# Sequence changes in a minibinder against a DUF433 protein

The target is a DUF433 domain-containing protein from Halobacteriales.

Target sequence: MVDIVRTEGVLGGKPCLDGRRISVLRVAELVLNTGRSPEDAADQLGISLAEVHAALAYYYEHPEEMHELRRERRDLEAELRETALSPPDPVGQ

Starting binder sequence: MSLEELKAELLSHIDEVTAEQAKVIIHYLNRIRDGVGSGNEAEIREYLNKIRALASKSEFHKYAAKIAEYLYRAWLNQ

Here is the predicted structure of the unmutated complex.
């Protein structure tokens, strides 16, 4: 049986394939956003086809959690781009 | 590896961390930026050491440390 687990210290506690450092969202987006077959995604990630399908099942069963994770990622990316990764303002201008 | 390539790598790994972990890194990088802008080497080195201590936690942390190192080296060479 392929399990999806949340483990503190593994990918920030995000839902992941048990025994892997691979999140559900990463697997699902590889299949859904790039159009890869589940088999191609399995080969690319070095996981079983069963693991890909378990991640997809979790993804579809938890749409609100997936939406929250995508929103959080989007907000953090924006904060990084706007502050830490931006050129600093000139001192004394 | 260019600074822009390092930034792209950092962003591609943001899913590996919690919002809290990301905000800690944002804070440390901002302190380094402030030190570079003000010429405060002690501040740059303090937060560089803090990021280095976290570098093994994830690929996100690794690239944050590489960006911090890039900024310090660039500051030293100006």
């Amino acid at each position: 049986m392929v399990d999806i687990v949340r483990t503190e210290g593994v990918l920030g506690g995000k839902p992941c394939l048990d025994g892997r450092r691979i999140s559900v969202l990463r697997v699902a987006e590889l299949v859904l956003n790039t159009g890869r077959s589940p088999e191609d995604a399995a080969d690319q990630l070095g996981i079983s086809l069963a693991e890909v399908h378990a991640a997809l099942a979790y993804y579809y069963e938890h749409p609100e959690e997936m939406h929250e994770l995508r929103r959080e990622r989007r907000d953090l990316e924006a904060e990084l781009r706007e502050t830490a990764l931006s050129p600093p303002d000139p001192v004394g201008q | 590896m260019s600074l822009e390539e390092l930034k792209a790598e950092l962003l591609s790994h943001i899913d590996e961390v919690t919002a809290e972990q990301a905000k800690v890194i944002i804070h440390y990088l901002n302190r380094i930026r402030d030190g570079v802008g003000s010429g405060n080497e002690a501040e740059i080195r303090e937060y560089l050491n803090k990021i280095r201590a976290l570098a093994s936690k994830s690929e996100f942390h690794k690239y944050a440390a590489k960006i911090a190192e890039y900024l310090y080296r660039a500051w030293l060479n100006q």

All structures, and the effect of each change, are computed predictions rather than measurements.

## A19L

With A19L, the binder is expected to bind about as tightly as the starting design, which remains the baseline. In binder helix 2, Ala19 rests against target Glu72. Leucine also reaches target Leu76, but the added contact brings no evident benefit.

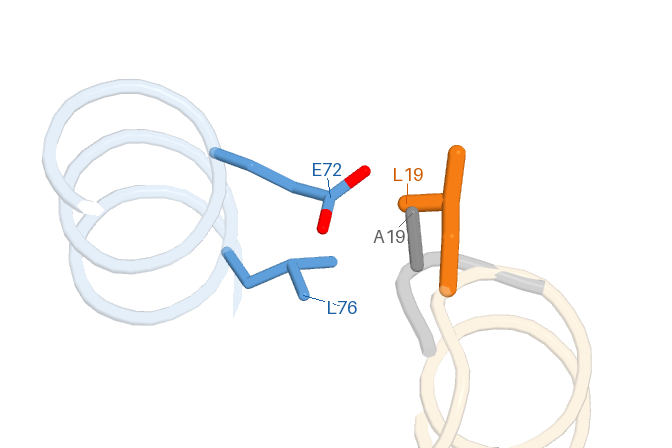
A19L is shown with the old side chain in gray, the new one in orange, and target Glu72 and Leu76 in blue. Only one of the repeated predictions is pictured each time, with dashes for its possible hydrogen bonds; the discussion ignores those that don't recur across predictions.

## R33H

When introduced into this binder, R33H is predicted to impair binding, and it is dropped. Arg33, in binder helix 2, lies against target Thr83 and Ala84 and hydrogen-bonds to the backbone of Thr83 and Ser86. Histidine may be too short to do the same, although its placement is too uncertain to tell.

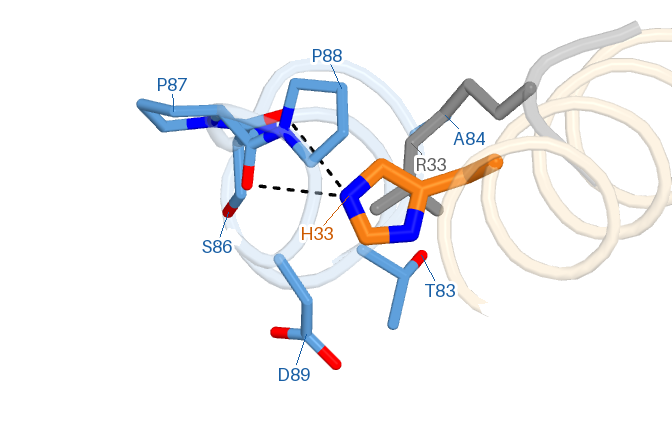
R33H is shown beside target Thr83, Ala84 and Ser86 through Asp89.

## T18S

If T18S is made, predicted binding is better, and this variant becomes the baseline. Both threonine and serine at this binder loop position touch target Gly12. Elsewhere, binder Arg33 gains a hydrogen bond to the backbone of target Ala84, but the local contacts do not explain the improvement.

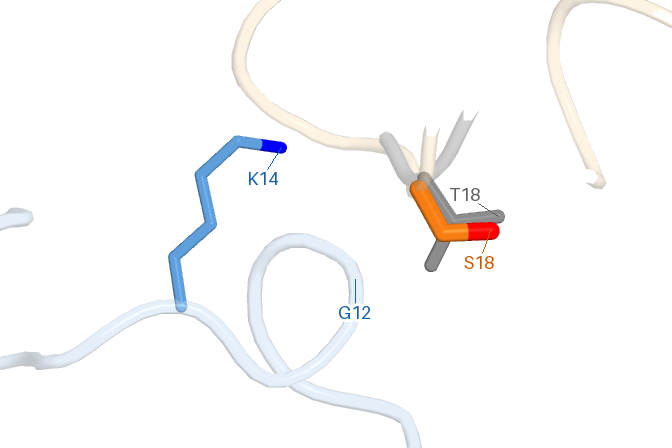
T18S is shown with target Gly12 and Lys14.

## K23D+I26K

With K23D+I26K, the binder is expected to bind less tightly, so neither change is kept. In binder helix 2, Lys23 contacts target Leu76 and forms a salt bridge with Glu79, whereas Asp23 puts a negative charge near that glutamate. Binder Ile26 lies against target Glu79 and Leu80; Lys26 pairs with the former and still touches the latter. Charge repulsion, the loss of a hydrophobic side chain, or both may outweigh the new salt bridge.

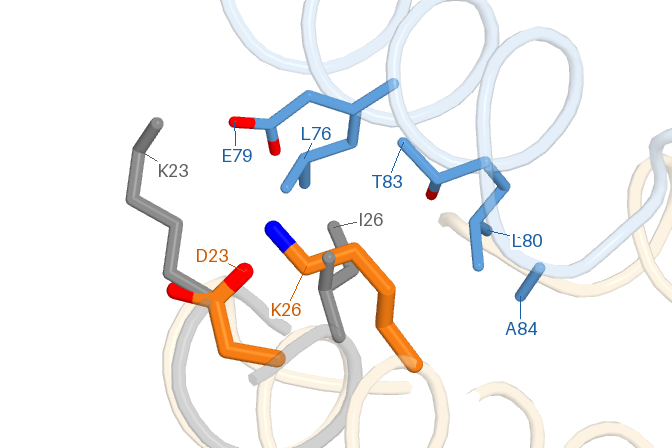
K23D+I26K is shown with target Leu76, Glu79, Leu80, Thr83 and Ala84.

## L11D+E16W

Introducing L11D+E16W severely impairs predicted binding, and the baseline stands. In binder helix 1, Leu11 nestles among target Glu77, Leu80, Arg81 and Leu85. Binder Glu16 touches the target's own Leu11 and shares a backbone hydrogen bond with target Gly12. Neither replacement can be placed reliably. Aspartate probably suits the partly hydrophobic site poorly, but its effect cannot be separated from that of tryptophan.

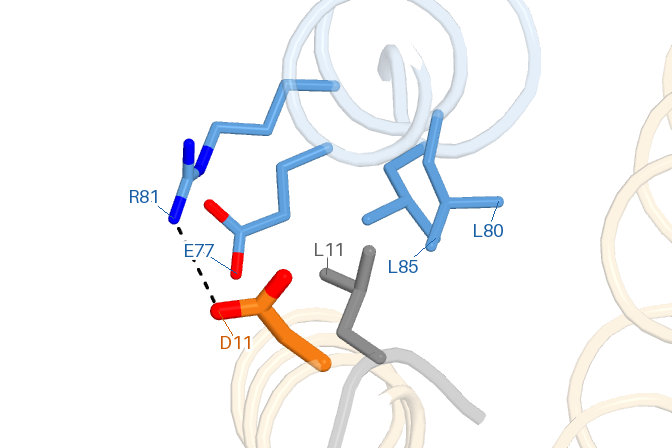
L11D is shown with target Glu77, Leu80, Arg81 and Leu85.

## L29K

If L29K is made, binding is expected to be far poorer, and the change is discarded. Leu29, in binder helix 2, sits against target Ala84, which lysine only grazes. The binder shifts: its Leu10 and Leu11 lose target Leu85, and its Asn30 loses a hydrogen bond to the backbone of target Ala84. A nonpolar residue here appears to help seat the binder against this target loop.

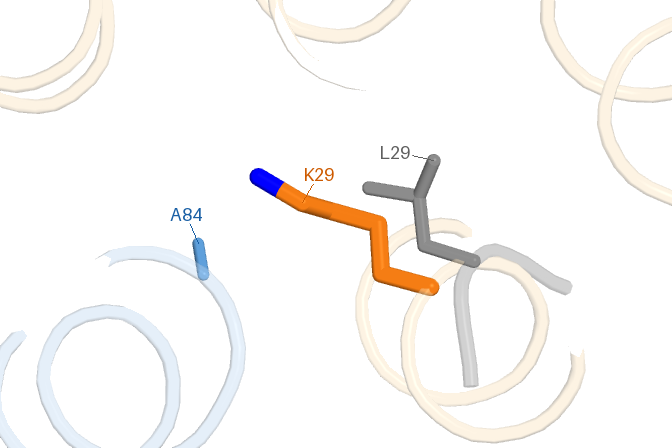
L29K is shown next to target Ala84.

## L71R

With L71R, the binder is expected to bind more tightly, making this the new baseline. Leu71, in binder helix 4, has no persistent target contact, whereas arginine hydrogen-bonds to the backbone of target Ala84, Leu85 and Ser86. Its length and its hydrogen-bond donors plausibly suit the loop's exposed carbonyls. Binder Leu10, Asn30 and Arg33 also gain contacts with target Leu80, Thr83 and Pro88, respectively, although Arg33 gives up its bond to Ala84.

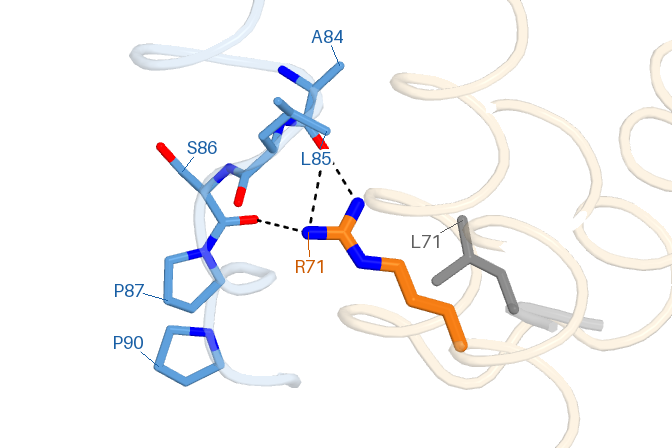
L71R is shown with target Ala84 through Pro87 and Pro90.

## R33W+S38V

When introduced together, R33W+S38V impair modelled binding and are not retained. Binder Arg33 hydrogen-bonds to the backbone of target Thr83, Ser86 and Pro87. Tryptophan still touches target Ala84 and Pro88 but bonds only to the Ala84 backbone, probably a poor exchange. The binder also loses the Lys23 salt bridge to target Glu79 and the Arg71 bond to target Ser86. Position 38, in binder helix 2, makes no lasting contact as either residue, though an indirect effect is possible.

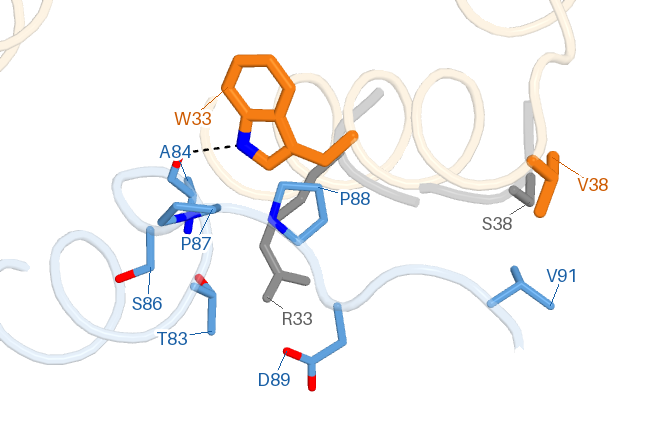
R33W+S38V is shown with target loop residues including Thr83, Ala84, Ser86, Pro87 and Pro88.

## E16R+E59S

If E16R+E59S is made, computed binding is better, and both changes join the baseline. Binder residue 16 moves from target Leu11 to target Arg26, despite the like charges, while residue 59 in helix 4 has no stable contact before or after. Binder Ser18 trades target Gly12 for Leu11, and binder Asp15 loses its backbone hydrogen bond to target Lys14 and its salt bridge to Arg73. These contacts do not account for the gain, and neither change can be credited alone.

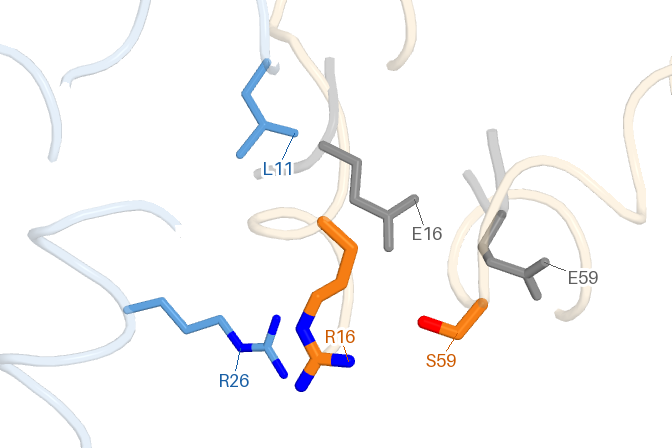
E16R+E59S is shown with target Leu11 and Arg26.

## V17W

With V17W, the binder is expected to bind far less tightly, so valine stays. This binder loop position keeps its backbone hydrogen bond to target Lys14, and tryptophan adds contact with target Arg21. However, binder Ile14, Ser18 and Phe60 lose target Arg73, Leu11 and Leu80, respectively. Binder Asp15 regains contact with target Lys14 and Arg73 but approaches the like-charged Glu29. The bulky ring may disturb the surrounding fit.

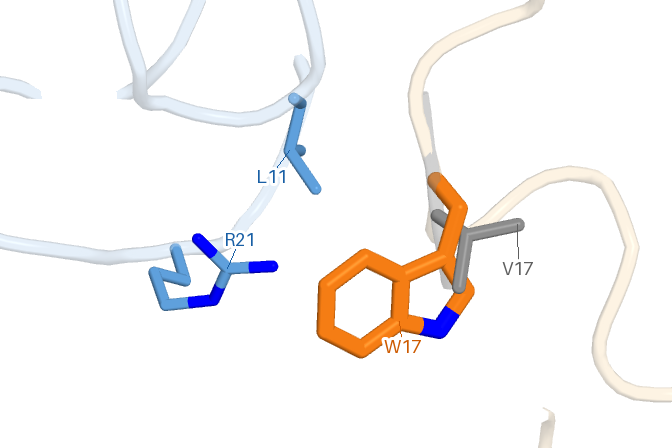
V17W is shown with target Leu11 and Arg21.

## R33K

In this binder, R33K has essentially no effect on predicted binding, and the baseline keeps arginine. Lysine preserves the hydrogen bonds to target Thr83, Ser86 and Pro87, though not the packing against Ala84 and Pro88. Elsewhere, binder Lys7 gains a salt bridge to target Asp89, while binder Arg71 loses its bonds to target Leu85 and Ser86. The result suggests that a long, positively charged donor is what position 33 needs.

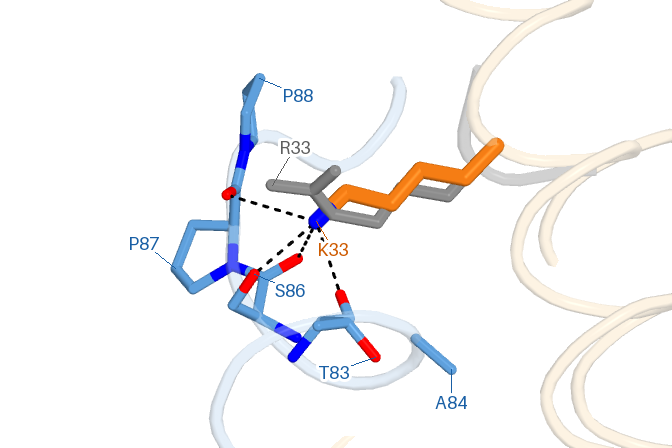
R33K is shown with target Thr83, Ala84 and Ser86 through Pro88.

## R33Y+V36Y

If R33Y+V36Y is made, binding is predicted to be poorer, and the pair is set aside. Binder Tyr33 leans on target Pro87 without any of arginine's hydrogen bonds. Further along helix 2, Tyr36 loses the contact that Val36 makes with target Pro88. Either loss could matter, and the first agrees with the other variants that place a ring at position 33.

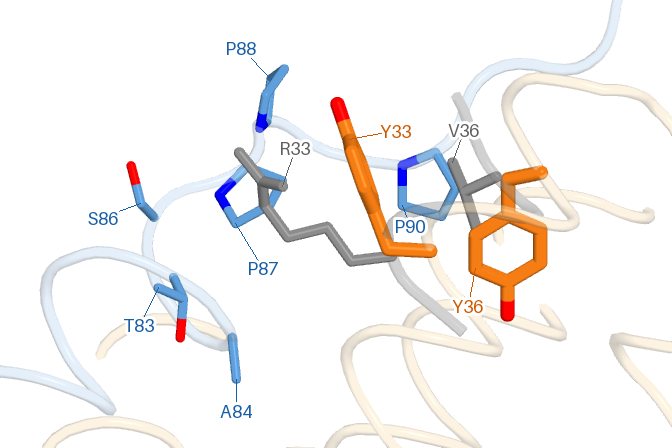
R33Y+V36Y is shown with target Thr83, Ala84, Ser86 through Pro88, and Pro90.

## K7R+G37L

With K7R+G37L, the binder is expected to bind less tightly, leaving the baseline unchanged. In binder helix 1, Arg7 touches target Leu85 and bonds to its backbone just as Lys7 does. In helix 2, Leu37 contacts target Pro88 and Asp89 but loses glycine's backbone hydrogen bond with target Val91. That loss is a plausible cause, although neither change is tested alone.

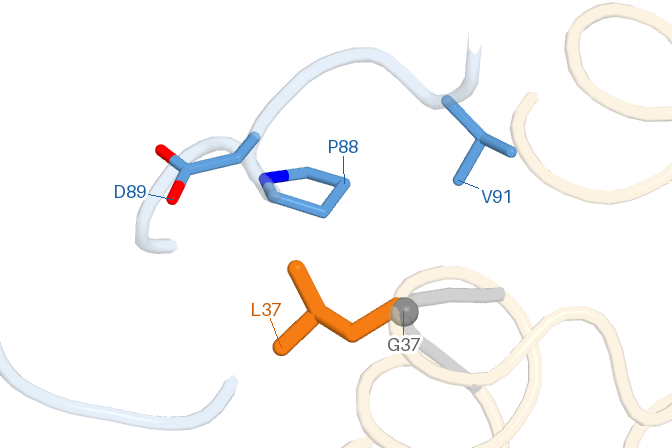
G37L is shown with target Pro88, Asp89 and Val91.

## L11E

Introducing L11E impairs predicted binding, and leucine is retained. Binder Glu11 forms a salt bridge with target Arg81 and still touches Leu85, but it lacks leucine's contacts with target Glu77 and Leu80. Binder Phe60 also loses Leu80. Hydrophobic packing seems more valuable here than a charge pair, consistent with the variant containing L11D.

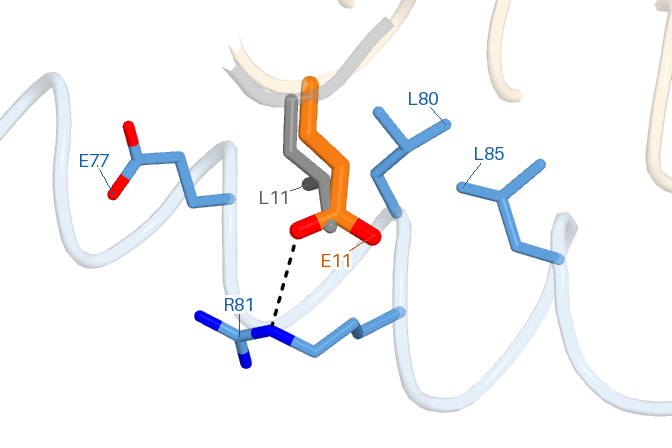
L11E is shown with target Glu77, Leu80, Arg81 and Leu85.

## V36I

If V36I is made, binding is expected to be comparable, and the baseline keeps valine. Both branched side chains rest on target Pro88, and the larger one finds no new partner.

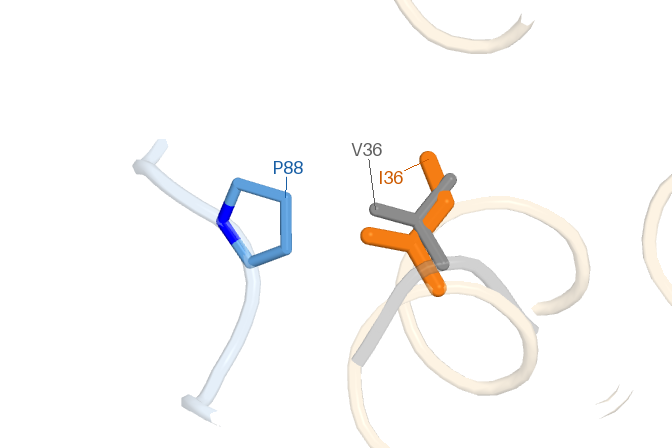
V36I is shown beside target Pro88.

## I26H

With I26H, the binder is expected to bind less tightly, and the change is not adopted. Histidine keeps isoleucine's contacts with target Glu79 and Leu80 and adds a hydrogen bond to Thr83. However, binder Leu10 and Phe60 lose target Leu80, and binder Leu29 loses target Ala84. A polar residue here may loosen the hydrophobic cluster, which would also fit the variant containing I26K.

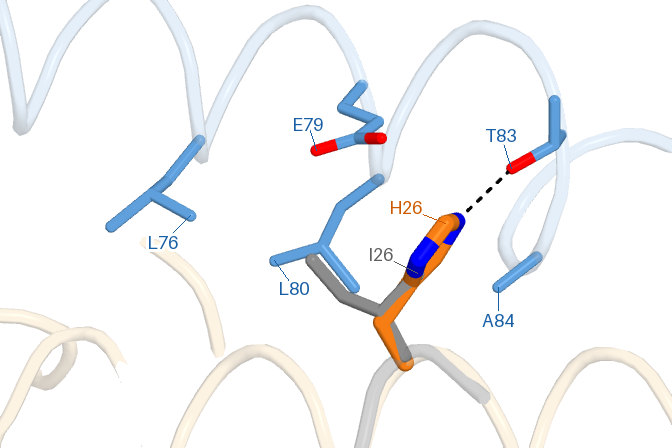
I26H is shown with target Leu76, Glu79, Leu80, Thr83 and Ala84.

## I67E

When introduced into this binder, I67E is predicted to impair binding, and it is not carried forward. Ile67, in binder helix 4, only brushes target Leu85. Glutamate makes fuller contact, but placing a charge against leucine probably costs more than the contact returns.

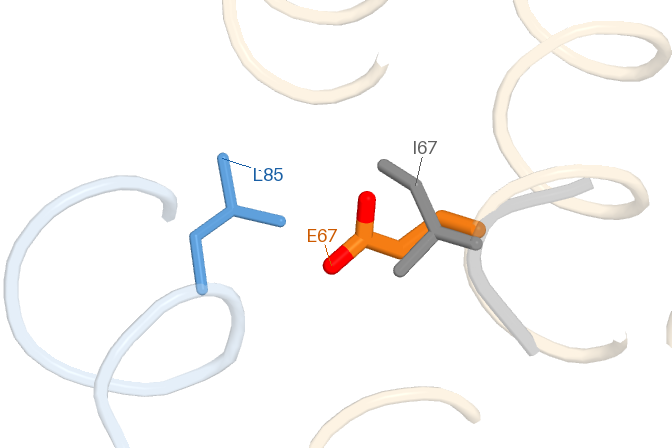
I67E is shown next to target Leu85.

## E16R+T18S+E59S+L71R

The best design overall carries E16R+T18S+E59S+L71R. It is predicted to bind far better than the starting design, with a confidently modelled interface.

Final binder sequence: MSLEELKAELLSHIDRVSAEQAKVIIHYLNRIRDGVGSGNEAEIREYLNKIRALASKSSFHKYAAKIAEYRYRAWLNQ

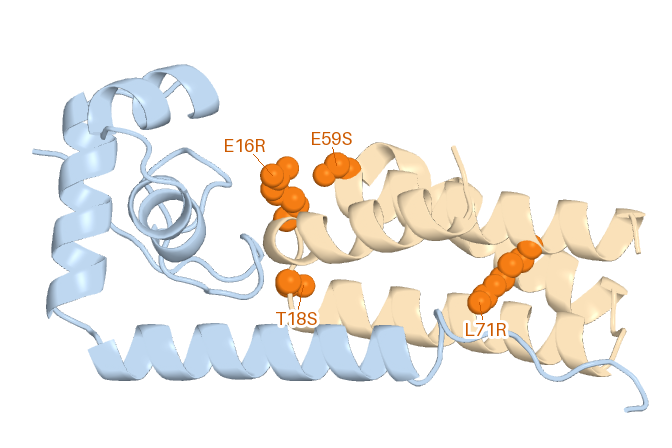
The final complex is shown with the target in pale blue, the binder in pale orange, and the side chains changed by E16R+T18S+E59S+L71R as orange spheres.

The predictions favor a binder that covers target Leu76, Leu80, Ala84 and Leu85 with hydrophobic side chains, here Leu10, Leu11, Ile14, Ile26, Leu29 and Phe60. They also favor hydrogen bonds to the target's loop backbone from Thr83 to Pro87. These come from arginine at binder position 71 and arginine or lysine at 33, alongside Lys7 and Asn30. Valine or isoleucine at binder position 36 covers target Pro88, and binder Gly37 pairs with the backbone of target Val91. Binder Ser18 and the combination of Arg16 and Ser59 are favored for less clear reasons.

The predictions argue against charged residues at binder positions 11, 29 and 67, polar ones at 26, rings at 33 and tryptophan at 17. A new salt bridge or hydrogen bond appears not to compensate for lost packing around target Leu80.